A nanobody against a probable glycine cleavage system H protein

The starting design is a 125-residue nanobody that sits against a probable glycine cleavage system H protein, gripping it mainly with CDR2 and CDR3. All structures and outcomes here are predictions, with no measurements behind them. Numbering runs sequentially along each chain and follows no antibody scheme.

Target sequence: MGEVPDDLRYTAEHEWVREEGEEVTIGITDFAQNALTEVVWVELPEIGSNVEEMEAFASVESVKSVSEIYAPVAGSVSNINQSLEESPEKINEDPYGSGWICKITVHGGLNPDILLDAASYSALIED

Starting design: QVQLVETGGGLVQTGGSLRLSCKASGRTSSINAMGWFRQAPGKERDFVAKIYMVIPYKTYADSVKGRFTISRDNASNMVYLLMNNLKPEDTAVYYCAALDVYNVYRVSENEMDYWGQGTQVTVSS

This is the structural model for those sequences.
């Protein structure tokens, strides 16, 4: 049903999380980009802004519709992928690599209650 | 397709308690989250509470925090809303709703795909 890398964590809202010390990198899954179809615009968050766990803080627009992106952690936005402003199709082409959306400096650690491992996320979307 | 049926509504005095139940049937394996919304006469439908089916995450509207508790029993495909310390302003039709795991087209975090018929809750003074 789409690629689900073993080394990432996932939300039930189809975001992926890569841990890099106290910072996480965030994007949407291969499953989500397939369902959205061609991505034509990304509304990126502002660097320095604070987000709460599971708060909508960014959005993706495809030829079909607009979808909110939910913060998988509480923290502050430390970086954004500005290349998505000119090349939003990177989300479709390489959702786990060049299609990354933002990085967040985590406040208070990761919440295991909302993050799924690859096996659990695969089970969620294979139903 | 998913069907949702609410039960447990009724008349209760101020300060009282009620427990609403919602039974999901049909393609229940596709349900990502379930929740409760309410609509008072002459008002828009408002979010009350939501719970995810595969993670222990739940959220509440500010107006009900500390008084209402949402819970689930996945084995029976049931979601409950325990309403304590009820007030006249809680009077409304309460709707159960469910979110499909395949719905990635959400413009609001509380957008839902399936809705029940509703159950009346009336809080008398």
């Amino acid at each position: 049903m789409g690629e689900v890398p073993d080394d990432l964590r996932y939300t039930a809202e189809h975001e992926w999380v890569r841990e890099e010390g106290e910072e996480v990198t965030i994007g949407i899954t291969d499953f989500a980009q397939n369902a959205l179809t061609e991505v034509v615009w990304v509304e990126l968050p502002e660097i320095g802004s604070n987000v709460e766990e599971m708060e909508a803080f960014a959005s993706v627009e495809s030829v079909k519709s607009v979808s909110e992106i939910y913060a998988p952690v509480a923290g502050s936005v430390s970086n954004i992928n500005q290349s998505l402003e000119e090349s939003p199709e990177k989300i479709n082409e390489d959702p786990y690599g060049s299609g990354w959306i933002c990085k967040i400096t985590v406040h208070g650690g990761l919440n295991p209650d909302i993050l799924l491992d690859a096996a659990s996320y695969s089970a969620l979307i294979e139903d | 397709q998913v069907q949702l049926v609410e039960t447990g509504g009724g008349l209760v005095q101020t300060g009282g308690s009620l427990r609403l139940s919602c039974k999901a049937s049909g393609r229940t394996s596709s349900i990502n989250a379930m929740g409760w919304f309410r609509q008072a006469p002459g008002k828009e439908r408002d979010f009350v509470a939501k719970i995810y089916m595969v993670i222990p995450y739940k959220t509440y509207a500010d107006s009900v925090k500390g008084r209402f508790t949402i819970s689930r029993d996945n084995a029976s495909n049931m979601v409950y809303l325990l309403m304590n310390n009820l007030k006249p302003e809680d009077t409304a039709v309460y709707y159960c709703a469910a979110l499909d795991v395949y719905n990635v087209y959400r413009v609001s975090e509380n957008e839902m795909d399936y809705w029940g018929q509703g159950t009346q809750v009336t809080v008398s003074s």

In CDR1, binder N32 hydrogen-bonds to the backbone of target A12. In CDR2, binder Y52 lies against target A12 and E13 and hydrogen-bonds to the latter, while binder I55, P56 and Y57 cover target loop residues M54, D113, I114 and L116. In CDR3, binder V101, Y102, V104 and Y105 meet the target's helical F31, A35, L36 and L124, along with H14 and S67 on its strands. Binder R106 forms a salt bridge with target E13. Each mutant is made from the running best, which is initially this design.

The first mutant is Y52F/I55M/Y57L, and its predicted consequence for complex formation is a large loss. No reliable pose emerges, so only the old contacts can guide an explanation. Phenylalanine keeps the ring of binder Y52 but lacks a hydroxyl to offer target E13, while the other substitutions reshape the surface covering target M54, I114 and L116. Any of these could be responsible.

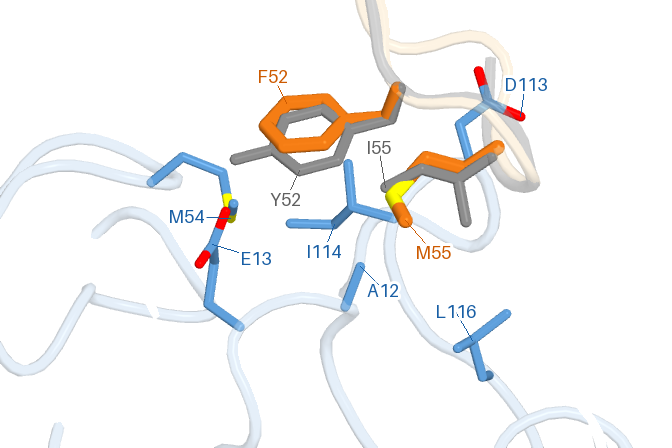
I55M and Y52F laid onto the earlier pose near target A12, E13, I114 and L116, with old side chains gray, new ones orange and target residues blue. In every panel, a dashed line is a polar contact in that particular model; the text counts only contacts that most of the models share.

When you put N32L/Y102R/V104I into the binder, predicted affinity falls, and its placement becomes uncertain. Leucine cannot reproduce a side-chain hydrogen bond to target A12, and arginine puts a flexible, charged group where a ring rested on target F31. The effect of V104I cannot be separated from these.

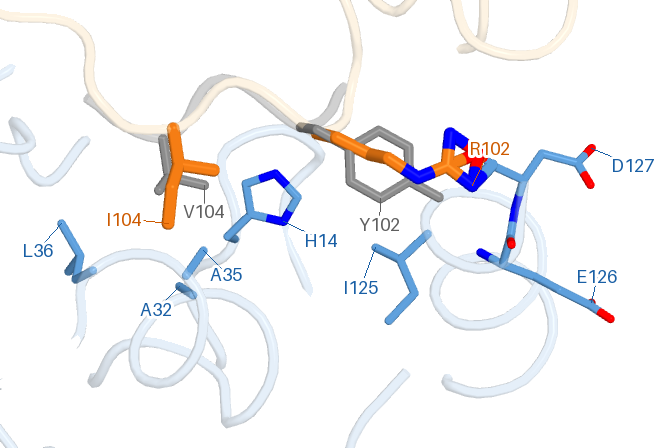
V104I and Y102R with target H14, A35, L36, I125 and D127.

With I55V/P56N/V104I, modelled binding holds about steady versus the running best. The smaller binder V55 still reaches target I114 and L116. Binder N56 adds a backbone-to-backbone hydrogen bond with target D113. Binder I104 extends to target A32 but loses the backbone hydrogen bond to target S67. Gains and losses may cancel, and the starting design stays.

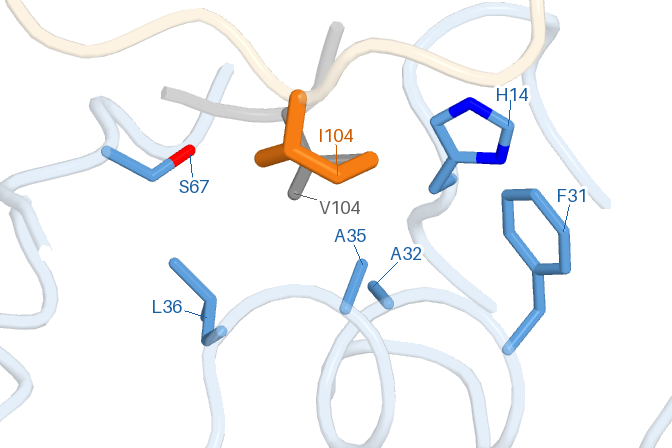
V104I among target H14, F31, A32, A35, L36 and S67.

For Y52N/V107W/E109W, the computed consequence is a large loss, with no dependable pose. Asparagine is probably too short to replace the ring of binder Y52 against target A12 and E13. The tryptophans may also crowd the interface where binder V107 grazed target V66 and E68 and binder E109 rested on target Y70.

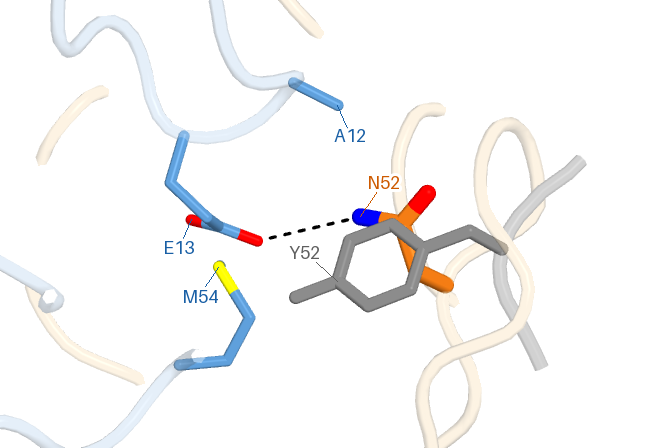
Y52N beside target A12, E13 and M54.

When you introduce Y105G/V107L, predicted affinity rises. Binder Y105 lay against target A35, L36, K64 and S65, hydrogen-bonding to K64 and the A35 backbone. Glycine only skims this surface, and binder L107 just brushes target V66, so the contacts do not explain the gain. Removing a bulky ring may let CDR3 settle more comfortably, although neither substitution is tested alone. Both are carried forward.

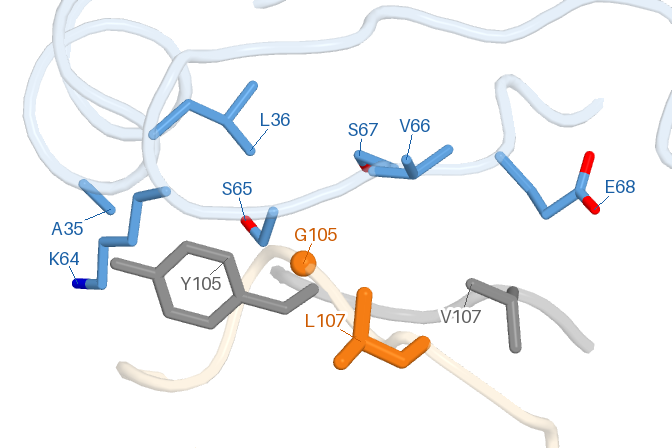
Y105G and V107L with target A35, L36 and K64 through E68.

With Y52M/P56N/R106K, predicted binding deteriorates sharply versus the new running best, and the pose is unresolved. Binder Y52 and R106 both engaged target E13. Methionine cannot donate tyrosine's hydrogen bond, and lysine keeps the charge but lacks the flat guanidinium group that pairs well with a carboxylate. Since P56N appeared in a tolerated mutant, suspicion falls on these two.

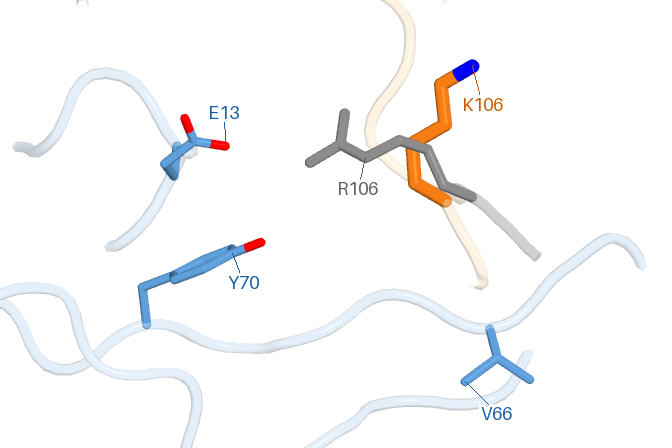
R106K near target E13, V66 and Y70.

The expected consequence of Y57I/R106E for complex formation is a large loss. No trustworthy pose is found, but glutamate would place a negative charge beside target E13, turning a salt bridge into likely repulsion. Isoleucine also removes the broad ring that covered target M54 and I114.

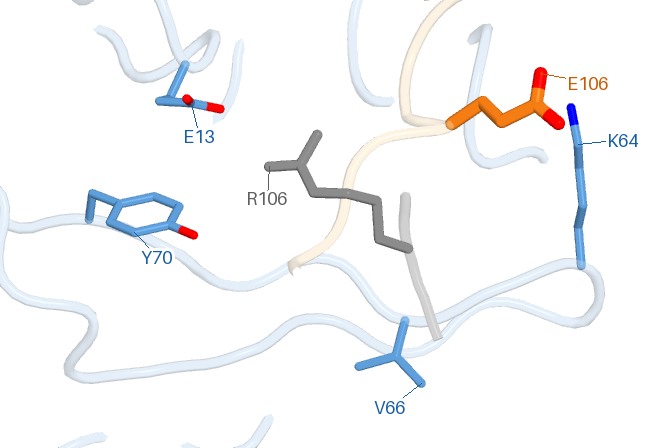
R106E laid onto the earlier pose near target E13, K64, V66 and Y70.

When you put V104I/G105V into the binder, computed affinity falls. Binder I104 keeps valine's contacts and adds target H14, and binder V105 now presses on target S65. Next door, however, binder R106 loses its backbone hydrogen bond to target V66. A branched residue in place of glycine may restrict the loop enough to outweigh the added packing.

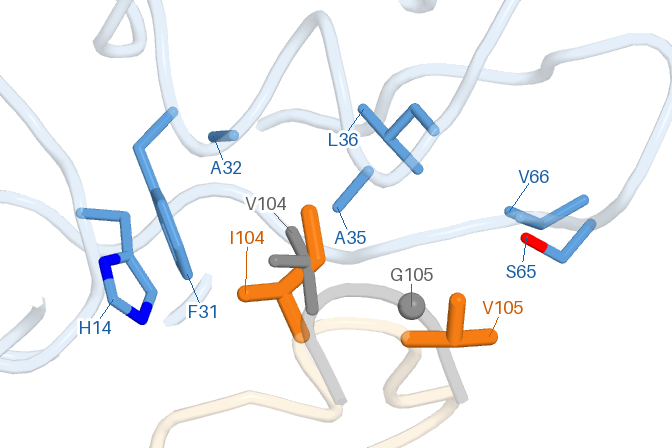
V104I and G105V with target H14, F31, L36, S65 and V66.

With Y52G/V104A, modelled binding deteriorates greatly, leaving no convincing placement. Glycine removes the whole side chain that engaged target A12 and E13. Alanine probably underfills the hydrophobic patch of target F31, A32, A35 and L36, where binder V104 sat.

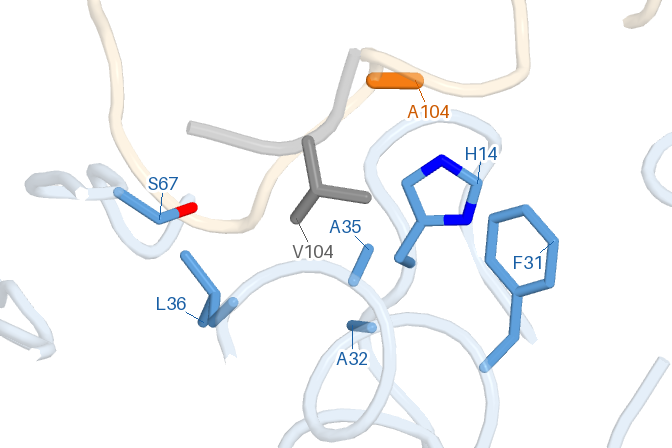
V104A laid onto the earlier pose among target F31, A32, A35 and L36.

For Y57F/Y102S/G105H, the predicted consequence is a large loss, and the complex is poorly defined. Serine cannot cover target F31 as the ring of binder Y102 did, and histidine returns bulk to binder position 105. Y57F removes only a hydroxyl, but its share is unknown.

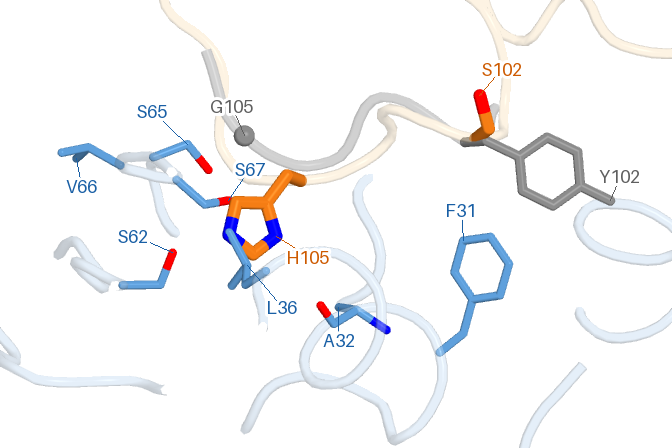
Y102S and G105H laid onto the earlier pose near target F31, L36, S65 and V66.

When you introduce Y52F/I55W/Y102F, expected affinity falls steeply, with no secure pose. Binder position 52 again loses its hydroxyl beside target E13, and tryptophan may be too large for the space against target I114 and L116. Y102F gives up the hydroxyl that could bond to the backbone of target I125, though it keeps the ring.

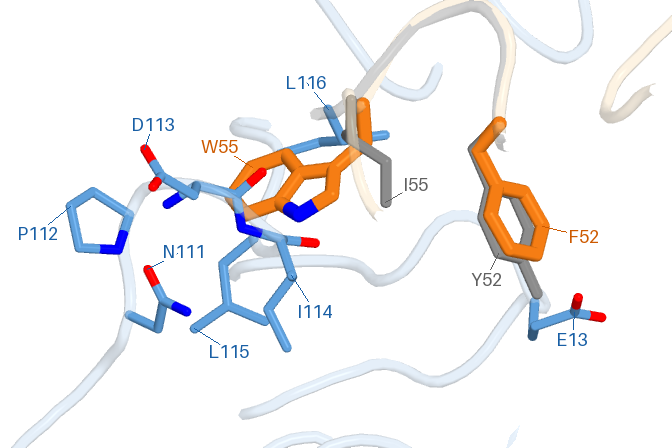
I55W and Y52F laid onto the earlier pose near target E13, D113, I114 and L116.

With N32W/Y52N/G105V, computed binding deteriorates severely versus the running best, and the binder cannot be placed reliably. Binder N32 and Y52 held neighboring target residues, A12 and E13, so enlarging one and shrinking the other plausibly spoils the fit to that loop. G105V may add to the cost.

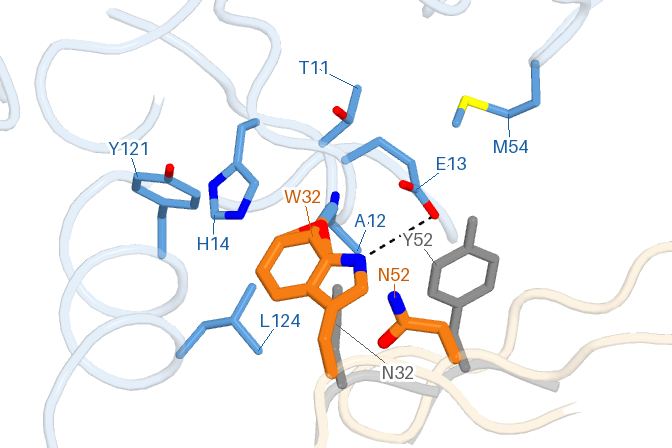
N32W and Y52N with target A12, E13, H14, M54 and L124.

The predicted consequence of S30R/A33Y/Y102F is a gain. Binder S30 had no lasting contact, whereas the longer, positive arginine forms a salt bridge with D127 at the target's acidic C terminus. Binder Y33 only grazes target E13. Binder F102 still lies against target F31 and D127 without the hydrogen bond to target I125, suggesting that the ring matters more than the hydroxyl. The salt bridge is a plausible source of the gain but is not isolated. All three substitutions enter the running best.

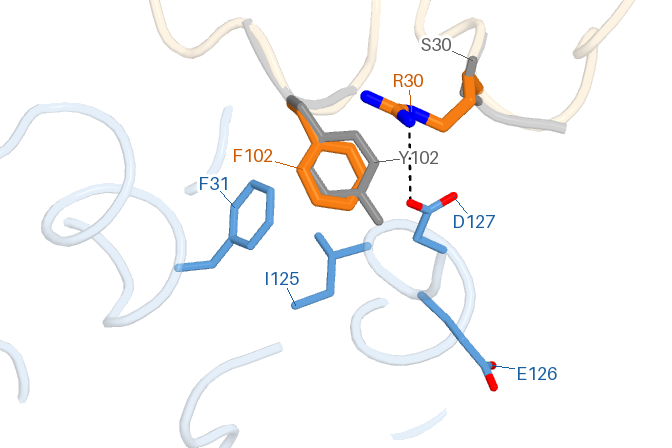
Y102F and S30R with target F31, I125, E126 and D127.

When you put R30Y/I55N/V104I into this binder, predicted affinity falls sharply and no clear pose remains. Tyrosine cannot keep the salt bridge to target D127, and asparagine brings a polar amide to the hydrophobic target I114 and L116. Earlier designs held their pose without that salt bridge, which points tentatively to I55N.

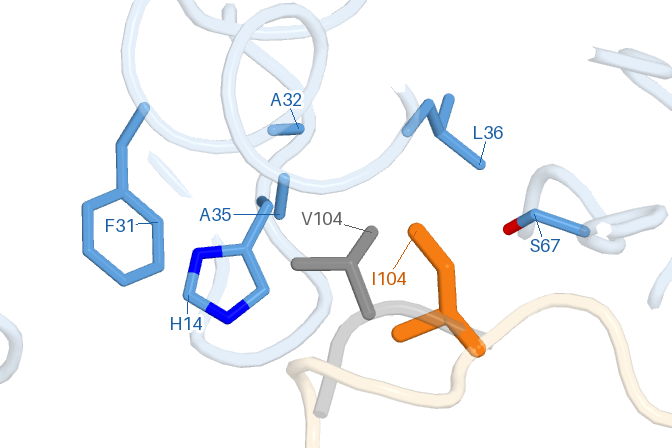
V104I beside target H14, F31, A32, A35, L36 and S67.

With P56R/V104I/L107V, modelled binding improves over the running best. Binder P56 simply rested on target D113. Arginine, which brings a positive charge and the backbone NH that proline lacks, adds a salt bridge and a backbone hydrogen bond there. Binder I104 keeps the helical patch and gains target H14 and a backbone hydrogen bond to target S67, while binder I55 now also reaches target A12. L107V restores the original valine, which lightly touches target V66. Because V104I also occurs in neutral and poorer mutants, P56R is the likelier contributor. All three are carried forward.

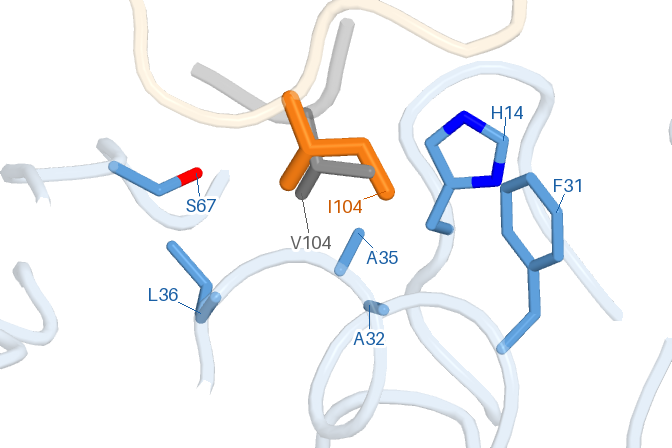
V104I with target H14, S67 and helical F31, A32, A35 and L36.

For N32L/R56P, the computed consequence is a loss. Binder L32 trades the hydrogen bond to target A12 for nonpolar contact with target A12 and L124. Proline surrenders the salt bridge and backbone hydrogen bond to target D113. The disturbance seems to spread, since binder I55 loses target A12 and L116, and binder I104 loses its bond to target S67.

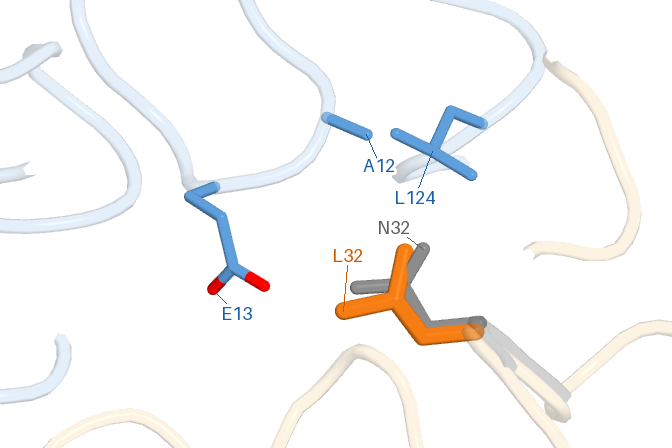
N32L beside target A12, E13 and L124.

When you introduce I55V/R56N/F102Y, predicted affinity falls. Binder N56 keeps the backbone hydrogen bond to target D113 but not the salt bridge, which suggests that the charge is useful. Binder V55 no longer reaches target A12, and binder Y52 loses target M54. Binder Y102 regains the hydrogen bond to target I125 but stops resting on target D127. The loss cannot be assigned to any one substitution.

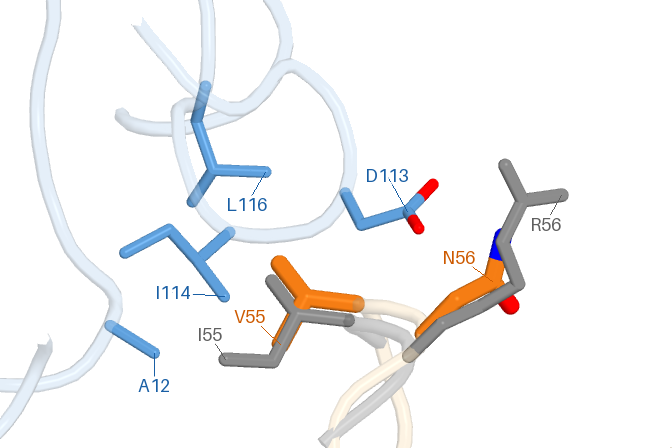
I55V and R56N with target A12, D113, I114 and L116.

The best design overall is therefore the one produced by P56R/V104I/L107V. Relative to the start it carries S30R/A33Y/P56R/Y102F/V104I/Y105G, and it is predicted to bind far better, through a confidently modelled interface.

Final design: QVQLVETGGGLVQTGGSLRLSCKASGRTSRINYMGWFRQAPGKERDFVAKIYMVIRYKTYADSVKGRFTISRDNASNMVYLLMNNLKPEDTAVYYCAALDVFNIGRVSENEMDYWGQGTQVTVSS

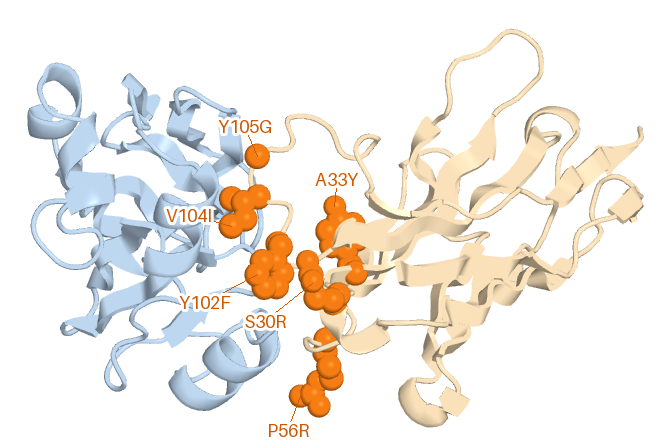
The whole final complex, with the target pale blue, the binder pale orange and side chains that differ from the start as orange spheres.

Against this target, the predictions favor arginines facing the acidic loop residues: binder R27 and R30 at target D127, binder R56 at target D113, and binder R106 at target E13. They also favor keeping binder N32 and Y52 as hydrogen-bonding partners for target A12 and E13. Every mutant that replaces binder Y52, Y57 or R106 is predicted to bind far worse, although none changes those residues alone.

The hydrophobic surfaces appear to want side chains of matched size: binder I55 and Y57 over target I114, L116 and M54, binder V101 against target L124, an aromatic ring at binder 102 against target F31, and valine or isoleucine at binder 104 against target A32, A35 and L36. Glycine is the favored residue at binder 105. The predictions argue against a negative charge facing target E13, a polar or very bulky residue at binder 55, loss of the ring at binder 102, and renewed bulk at binder 105.